# Fitting a nanobody to the ribonuclease P protein

A phenylalanine, flanked in sequence by a proline and an arginine, stands at the start of a strand in the ribonuclease P protein component from Gammaproteobacteria. This protein is our target, and the site around that ring also takes in neighboring loops, helices and the end of the chain. The binder is a 126-residue nanobody, numbered sequentially along its chain. All structures and binding effects here come from computation, with nothing measured.

The target sequence is: MNYRFTRAQRLLTPADYSRTFDHPFRSSDRYFTVLAKAQAEKGQGRLGLAIAKKQLKKAHDRNLVKRIVRESFRLQQEKLTGFDIVVLVKGNVSLDNRQLLHQSLKQHWERIEKL

The nanobody starts as: QVQLVESGGGLVQPGGSLRLSCAASGSSGFLYRVGWYRQAPGKQRELVAHITIRGSIDYADSVKGRFTISRDNAKNTVYLQMNSLKPEDTAVYYCNEGQVSYDINGRYREYEYESWGQGTQVTVSS

Predicted structure:
Amino acid sequence: MNYRFTRAQRLLTPADYSRTFDHPFRSSDRYFTVLAKAQAEKGQGRLGLAIAKKQLKKAHDRNLVKRIVRESFRLQQEKLTGFDIVVLVKGNVSLDNRQLLHQSLKQHWERIEKL
Amino acid sequence: QVQLVESGGGLVQPGGSLRLSCAASGSSGFLYRVGWYRQAPGKQRELVAHITIRGSIDYADSVKGRFTISRDNAKNTVYLQMNSLKPEDTAVYYCNEGQVSYDINGRYREYEYESWGQGTQVTVSS
């Protein structure tokens, strides 16, 4: 099934990020910390990314991780309705095995679905 | 900081009904889990029912089939409809919001806010 990731699904403003950081649901593992905040009015899920240069120094690595996270979100977006989500990327991210990253993200999405 | 206000308690005869309300205010409103708890004199506080933001519900065995928990997200309010009340349901009823997380080891963690409201007294006279 083809799922789109649109501009409307991006967490865009500093206020949106600030609200999401204020007492969010938090799910962590070695690769990611995923923060989720319920939307005041339920709509499609929105995604923000936080990848510090000190965690991944190479620009192409940061871009690759962004694509992996966005792809995972796109494929699971029905599970994520009603939430604003920020993904924080940790320095332990292994780019050699992208399936481990997808498995990690899928578990985080399932935890949000069960809220 | 979420502020919770309980209301709707009172005196009722066995077999009667009451509807409790838990209204949330503050910057975040209800976030994840809201639980109704009760404490009878000389007993420990016990969970009666909880409801999550997505609507998952759980009840204590002693109230299943008699109590119904629900939420109205537009009003930031959680309700406990109590039917077929018994003298053993006599207690002060409290609501509280629980937070949940998964730590780096995947371990599920659950905690309640530090403060509890005054509660609302439910008395079922025999």

The starting nanobody has no reliable modelled position on the target. Each variant is compared with the parent sequence, meaning the best design so far.

## 1. What does I104→D do in CDR3?

I104→D brings a predicted gain in affinity. The nanobody now takes up a defined position, with its D104 forming a salt bridge to target K90. A carboxylate suits a lysine neighbor as isoleucine cannot, which may help settle the loop. This variant becomes the parent sequence.

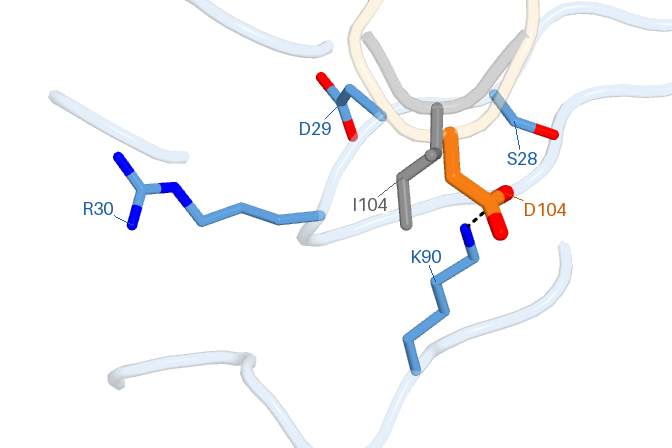
I104→D near target S28, D29, R30 and K90, with the old side chain in gray, the new one in orange and target residues in blue. Throughout, dashed lines are the polar contacts of just the one model drawn; only those that persist from model to model count as bonds in the text.

## 2. How does Y102→D fare?

With Y102→D in CDR3, predicted affinity falls. The nanobody's Y102 rests against target F25, S27 and R111, while its backbone hydrogen-bonds to the backbone of target R26 and S28. With aspartate, no dependable binding position emerges. A small, charged side chain probably cannot replace the ring's broad packing surface, so the tyrosine stays.

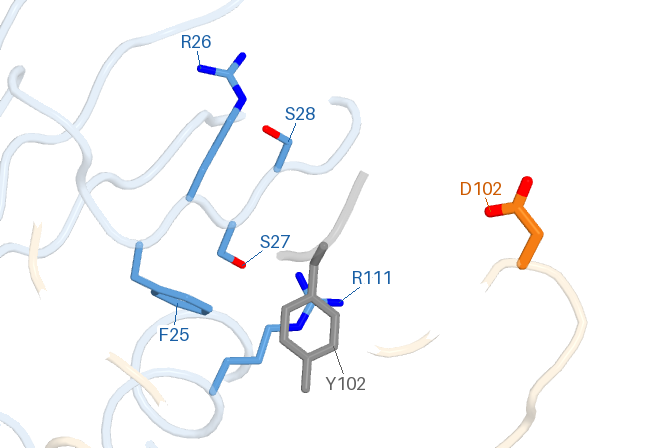
Y102→D laid onto the parent's pose, beside target F25, R26, S27, S28 and R111.

## 3. What comes of S27→Y, F30→Y and D104→K?

S27→Y and F30→Y in CDR1, with D104→K in CDR3, give a large predicted loss. In the parent sequence, nanobody S27 hydrogen-bonds to target H23, F30 has no consistent partner, and D104 pairs with target K90. The variant cannot be placed reliably and is dropped. Lysine facing lysine is a plausible cause, although the tyrosines may contribute.

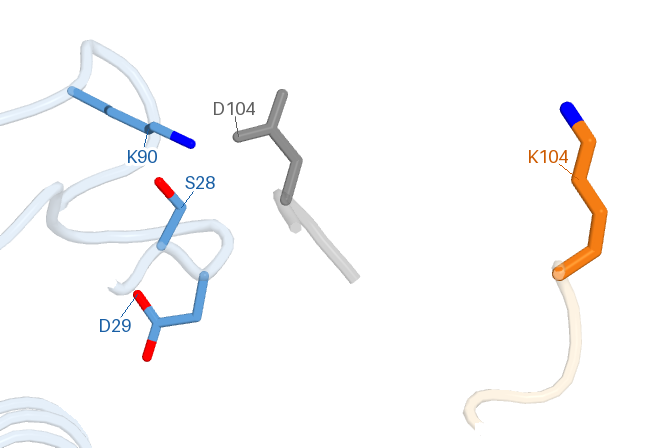
D104→K overlaid on the parent's pose, near target S28, D29 and K90.

## 4. What happens with R54→Y in CDR2?

Predicted affinity falls sharply with R54→Y. Nanobody R54 hydrogen-bonds to the backbone of target K79, T81, I112 and E113, and lies against F83, E113 and L115. The tyrosine variant has no trustworthy pose. Arginine can donate hydrogen bonds to several backbone carbonyls at once, which a tyrosine hydroxyl is unlikely to match. R54 is retained.

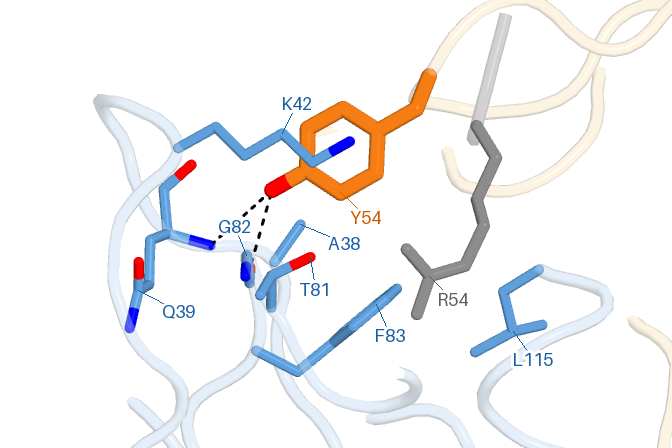
R54→Y with target A38, Q39, K42, T81, G82, F83 and L115.

## 5. How do G29→N, R54→E and Y102→T work together?

The combination of G29→N, R54→E and Y102→T produces a steep predicted loss. Nanobody G29, in CDR1, only grazes target K37, but the other positions have extensive contacts. Glutamate cannot donate arginine's hydrogen bonds, and threonine offers far less surface than tyrosine. Either could explain why the complex becomes uncertain, and the parent sequence stands.

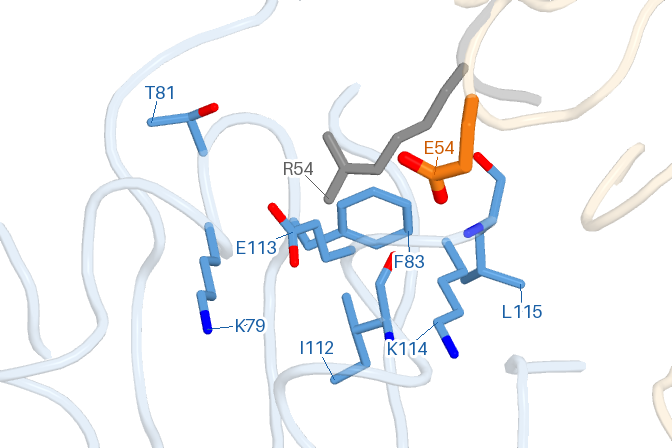
R54→E placed on the parent's pose, among target K79, T81, F83, I112, E113, K114 and L115.

## 6. What about S27→G, G29→I and Y102→D?

Predicted affinity drops heavily with S27→G, G29→I and Y102→D, and no clear binding position remains. Y102→D alone gave a smaller predicted loss, so the CDR1 substitutions probably add to the cost. Glycine lacks the serine hydroxyl available to target H23, and isoleucine adds bulk near target K37. None is kept.

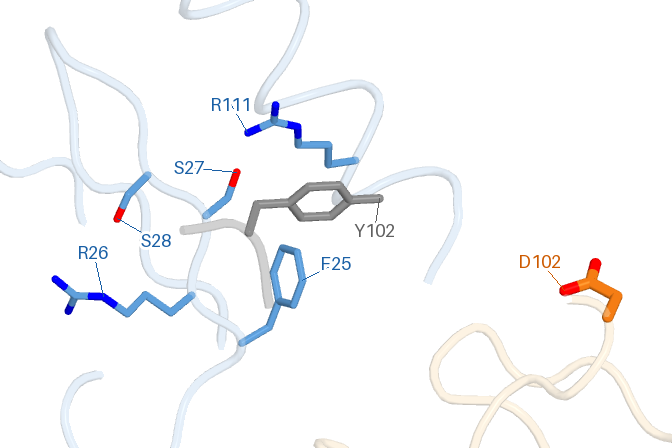
Y102→D superimposed on the parent's pose, with target F25, R26, S27, S28 and R111.

## 7. What is the effect of T52→L, Y102→Q and G106→S?

A large predicted loss follows T52→L, Y102→Q and G106→S. Nanobody T52, in CDR2, lightly touches target L115, and G106, in CDR3, brushes target S28 and R111. The variant has no settled pose and is set aside. Losing the ring against target F25 is a likely factor, though the added bulk at the other positions could matter too.

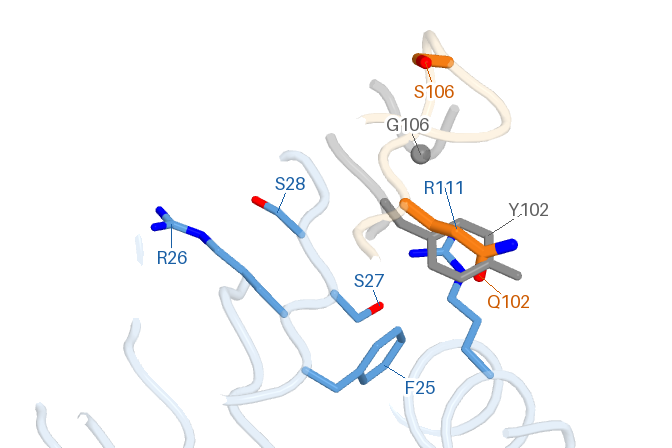
Y102→Q and G106→S beside target F25, R26, S27, S28 and R111.

## 8. Where do F30→S, Q99→R and S101→Y lead?

With F30→S, Q99→R and S101→Y, predicted affinity rises substantially. In CDR3, Q99 had no steady partner, whereas R99 hydrogen-bonds to the backbone of target H23 and P24. S101 only skimmed target F25 and R26, while Y101 packs against R26. In CDR1, the new S30 makes slight contact with target A38.

Some contacts disappear: nanobody V2 with target H23, nanobody S28 with target D22, and nanobody I53 with target F83. The longer CDR3 side chains may more than compensate, but no substitution can be credited individually. This is the new parent sequence, and its D104 pairs with target R26 as well as K90.

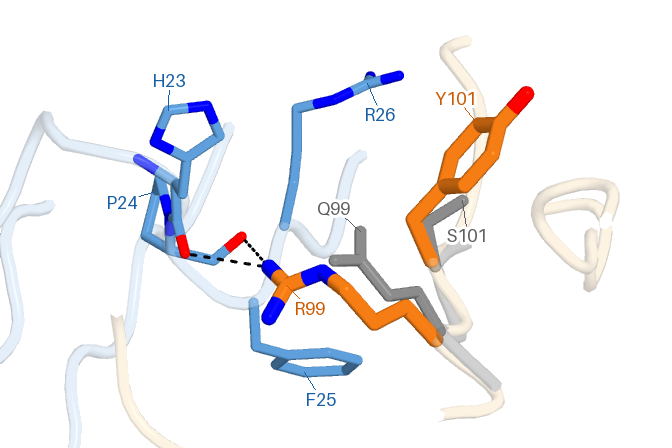
S101→Y and Q99→R alongside target H23, P24, F25 and R26.

## 9. What do Y102→K, D103→S and D104→Q change?

Predicted affinity holds about level with Y102→K, D103→S and D104→Q, all in CDR3. Nanobody K102 keeps only a light touch on target S28, and Q104 loses the salt bridges. However, S103 makes a backbone-to-backbone hydrogen bond with target S28 and packs against D29, where D103 made only glancing contacts.

The whole nanobody shifts. Its Y32 gains packing on target A38 and F83, and its R33 on L115, while I53 leaves target A38 and R54 loses its bonds to I112 and E113. This different arrangement apparently offsets the loss of Y102 and D104. The parent sequence is unchanged.

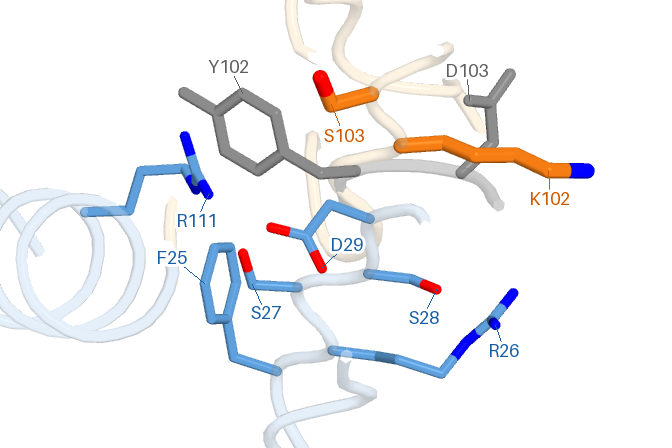
Y102→K and D103→S near target F25, R26, S27, S28, D29 and R111.

## 10. How does G106→D play out?

G106→D causes a large predicted loss. The nanobody's glycine lightly touches target S28, D29 and R111, and the aspartate forms a salt bridge with R111. Nanobody Y32 also gains packing on target F83, while Y102 loses it on target S27.

These contacts do not readily explain so large a fall. The loop may need glycine's flexibility or small size, so a new salt bridge is no guarantee of improvement. G106 stays.

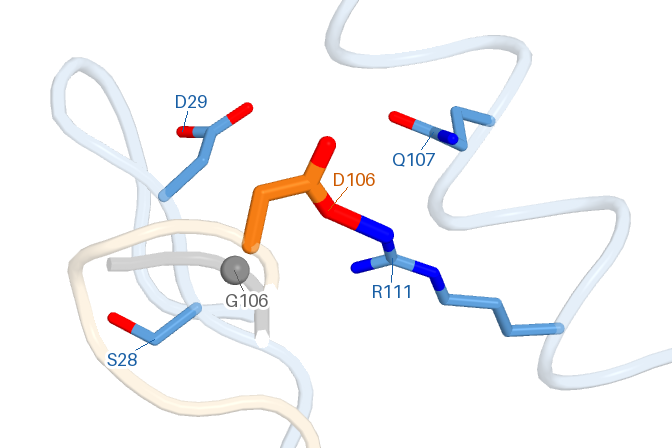
G106→D with target S28, D29, Q107 and R111.

## 11. What does Y102→A do?

Predicted affinity falls steeply with Y102→A, and the nanobody can no longer be positioned with confidence. Alanine could in principle still form the backbone bonds to target R26 and S28, but it removes the ring that meets F25, S27 and R111. That packing probably supports the backbone pairing in this pose, and Y102 is kept.

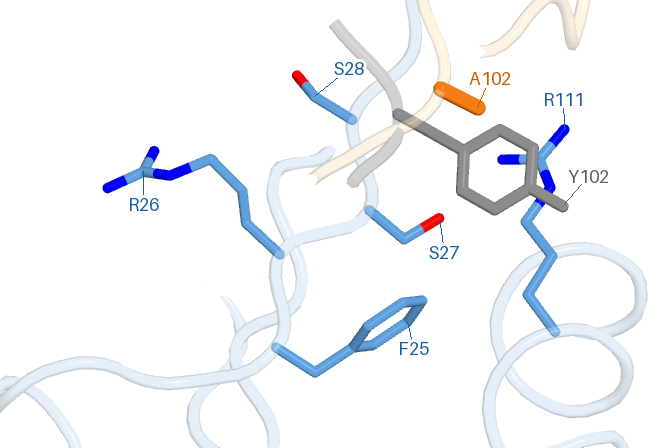
Y102→A beside target F25, R26, S27, S28 and R111.

## 12. How do G29→Y, R54→Y and D104→A fare?

Together, G29→Y, R54→Y and D104→A bring a heavy predicted loss and an unresolved pose. They add a ring near target K37, remove the arginine's backbone bonds, and take away the charge paired with target R26 and K90. R54→Y alone was very costly in the earlier parent sequence, so it may suffice here. The variant is discarded.

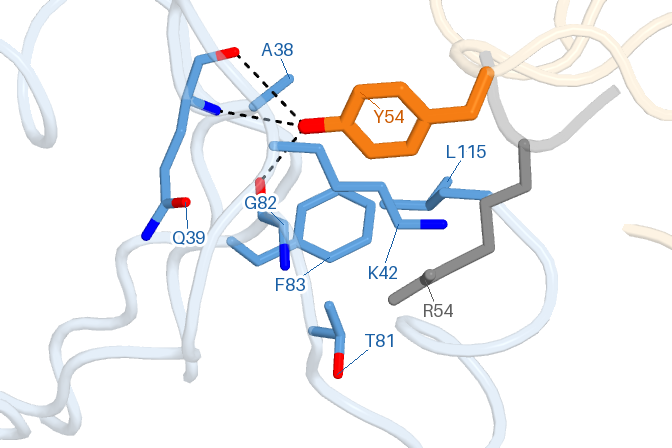
R54→Y shown near target A38, Q39, K42, T81, G82, F83 and L115.

## 13. What results from S30→V, Y101→T and D104→P?

Predicted affinity is much lower with S30→V, Y101→T and D104→P, and no reliable complex forms in the model. Nanobody S30 has only marginal contact with target A38, but Y101 and D104 both engage target R26. Threonine removes the ring, while proline removes the charge and constrains the backbone. Their separate effects are unknown, and none carries forward.

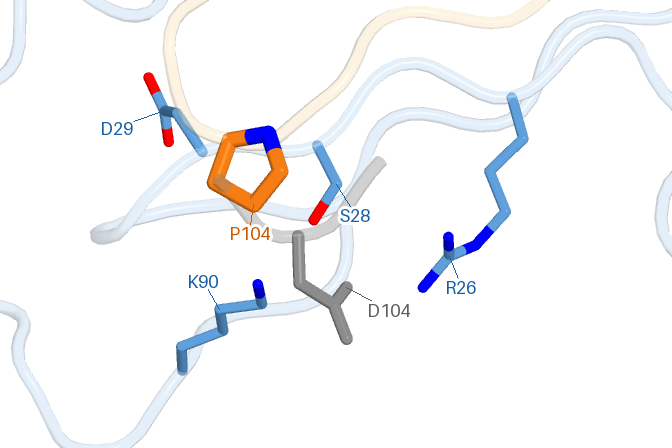
D104→P with target R26, S28, D29 and K90.

## 14. What happens with I53→V, S56→R and E114→T?

I53→V and S56→R in CDR2, with E114→T in CDR3, yield a predicted gain. Nanobody S56 had no regular contact, but R56 hydrogen-bonds to the backbone of target E113, K114 and L115 and packs against the last two. V53 keeps its packing on target L115 but gives up A38, and nanobody Y32 loses its packing on L115. Nanobody position 114 has no steady contact either way.

An arginine reaching the carbonyls at the chain's end is the likeliest explanation, though it is not tested alone. All three substitutions enter the parent sequence.

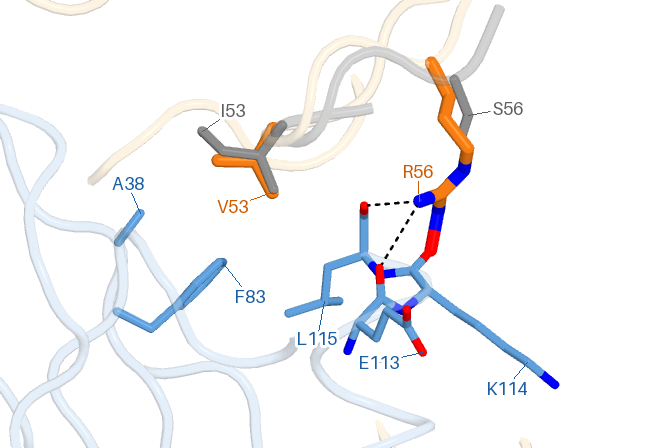
I53→V and S56→R near target A38, F83, E113, K114 and L115.

## 15. What does S28→D do in CDR1?

S28→D leaves predicted affinity essentially unchanged. Nanobody S28 makes a backbone hydrogen bond to target K37. D28 instead forms a salt bridge with K37 and a backbone hydrogen bond to target R19, but sits close to the like-charged target D22. Attraction and repulsion may cancel, and the serine stays.

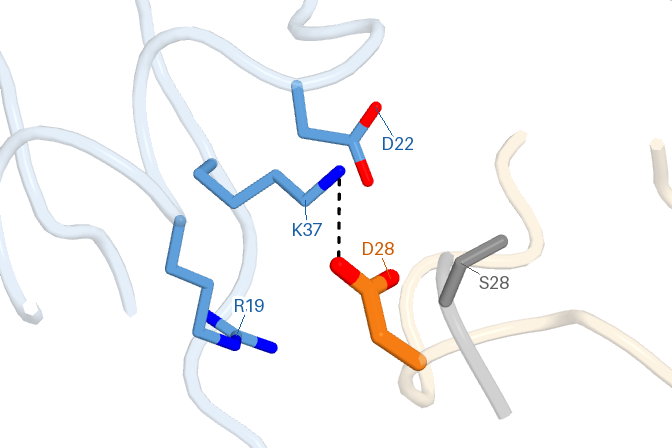
S28→D among target R19, D22 and K37.

## What does this target want from a binder?

The best design is variant 14, which carries F30→S, I53→V, S56→R, Q99→R, S101→Y, I104→D and E114→T. It has a confidently modelled interface and a large predicted gain over the start.

Its sequence is: QVQLVESGGGLVQPGGSLRLSCAASGSSGSLYRVGWYRQAPGKQRELVAHITVRGRIDYADSVKGRFTISRDNAKNTVYLQMNSLKPEDTAVYYCNEGRVYYDDNGRYREYEYTSWGQGTQVTVSS

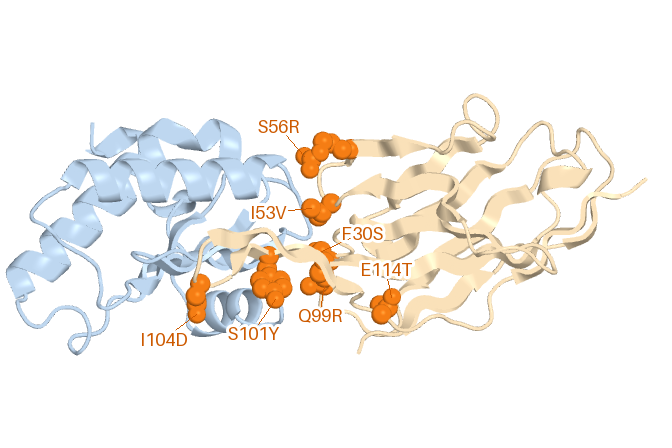
The final complex, with the target in pale blue, the nanobody in pale orange and side chains that differ from the start as orange spheres.

Along the target strand from F25 to S28, the predictions favor a CDR3 that combines backbone pairing with packing. Nanobody Y102 does both, supported by V100 against target F25, Y101 against target R26 and R99 bonding to the backbone of target H23. An acidic residue at nanobody 104 suits target K90, and glycine at 106 suits the space beside target R111.

Around the target's C-terminus, they favor long hydrogen-bond donors in CDR2: R54, with the strongest evidence, and R56, alongside hydrophobic V53 against target L115. In CDR1, Y32 bonds to the backbone of target A36 and A38.

The predictions argue against replacing nanobody R54, putting aspartate at 106, or removing the ring at 102 without compensating contacts. An added salt bridge is worth judging by its surroundings, including nearby like charges and any packing it displaces.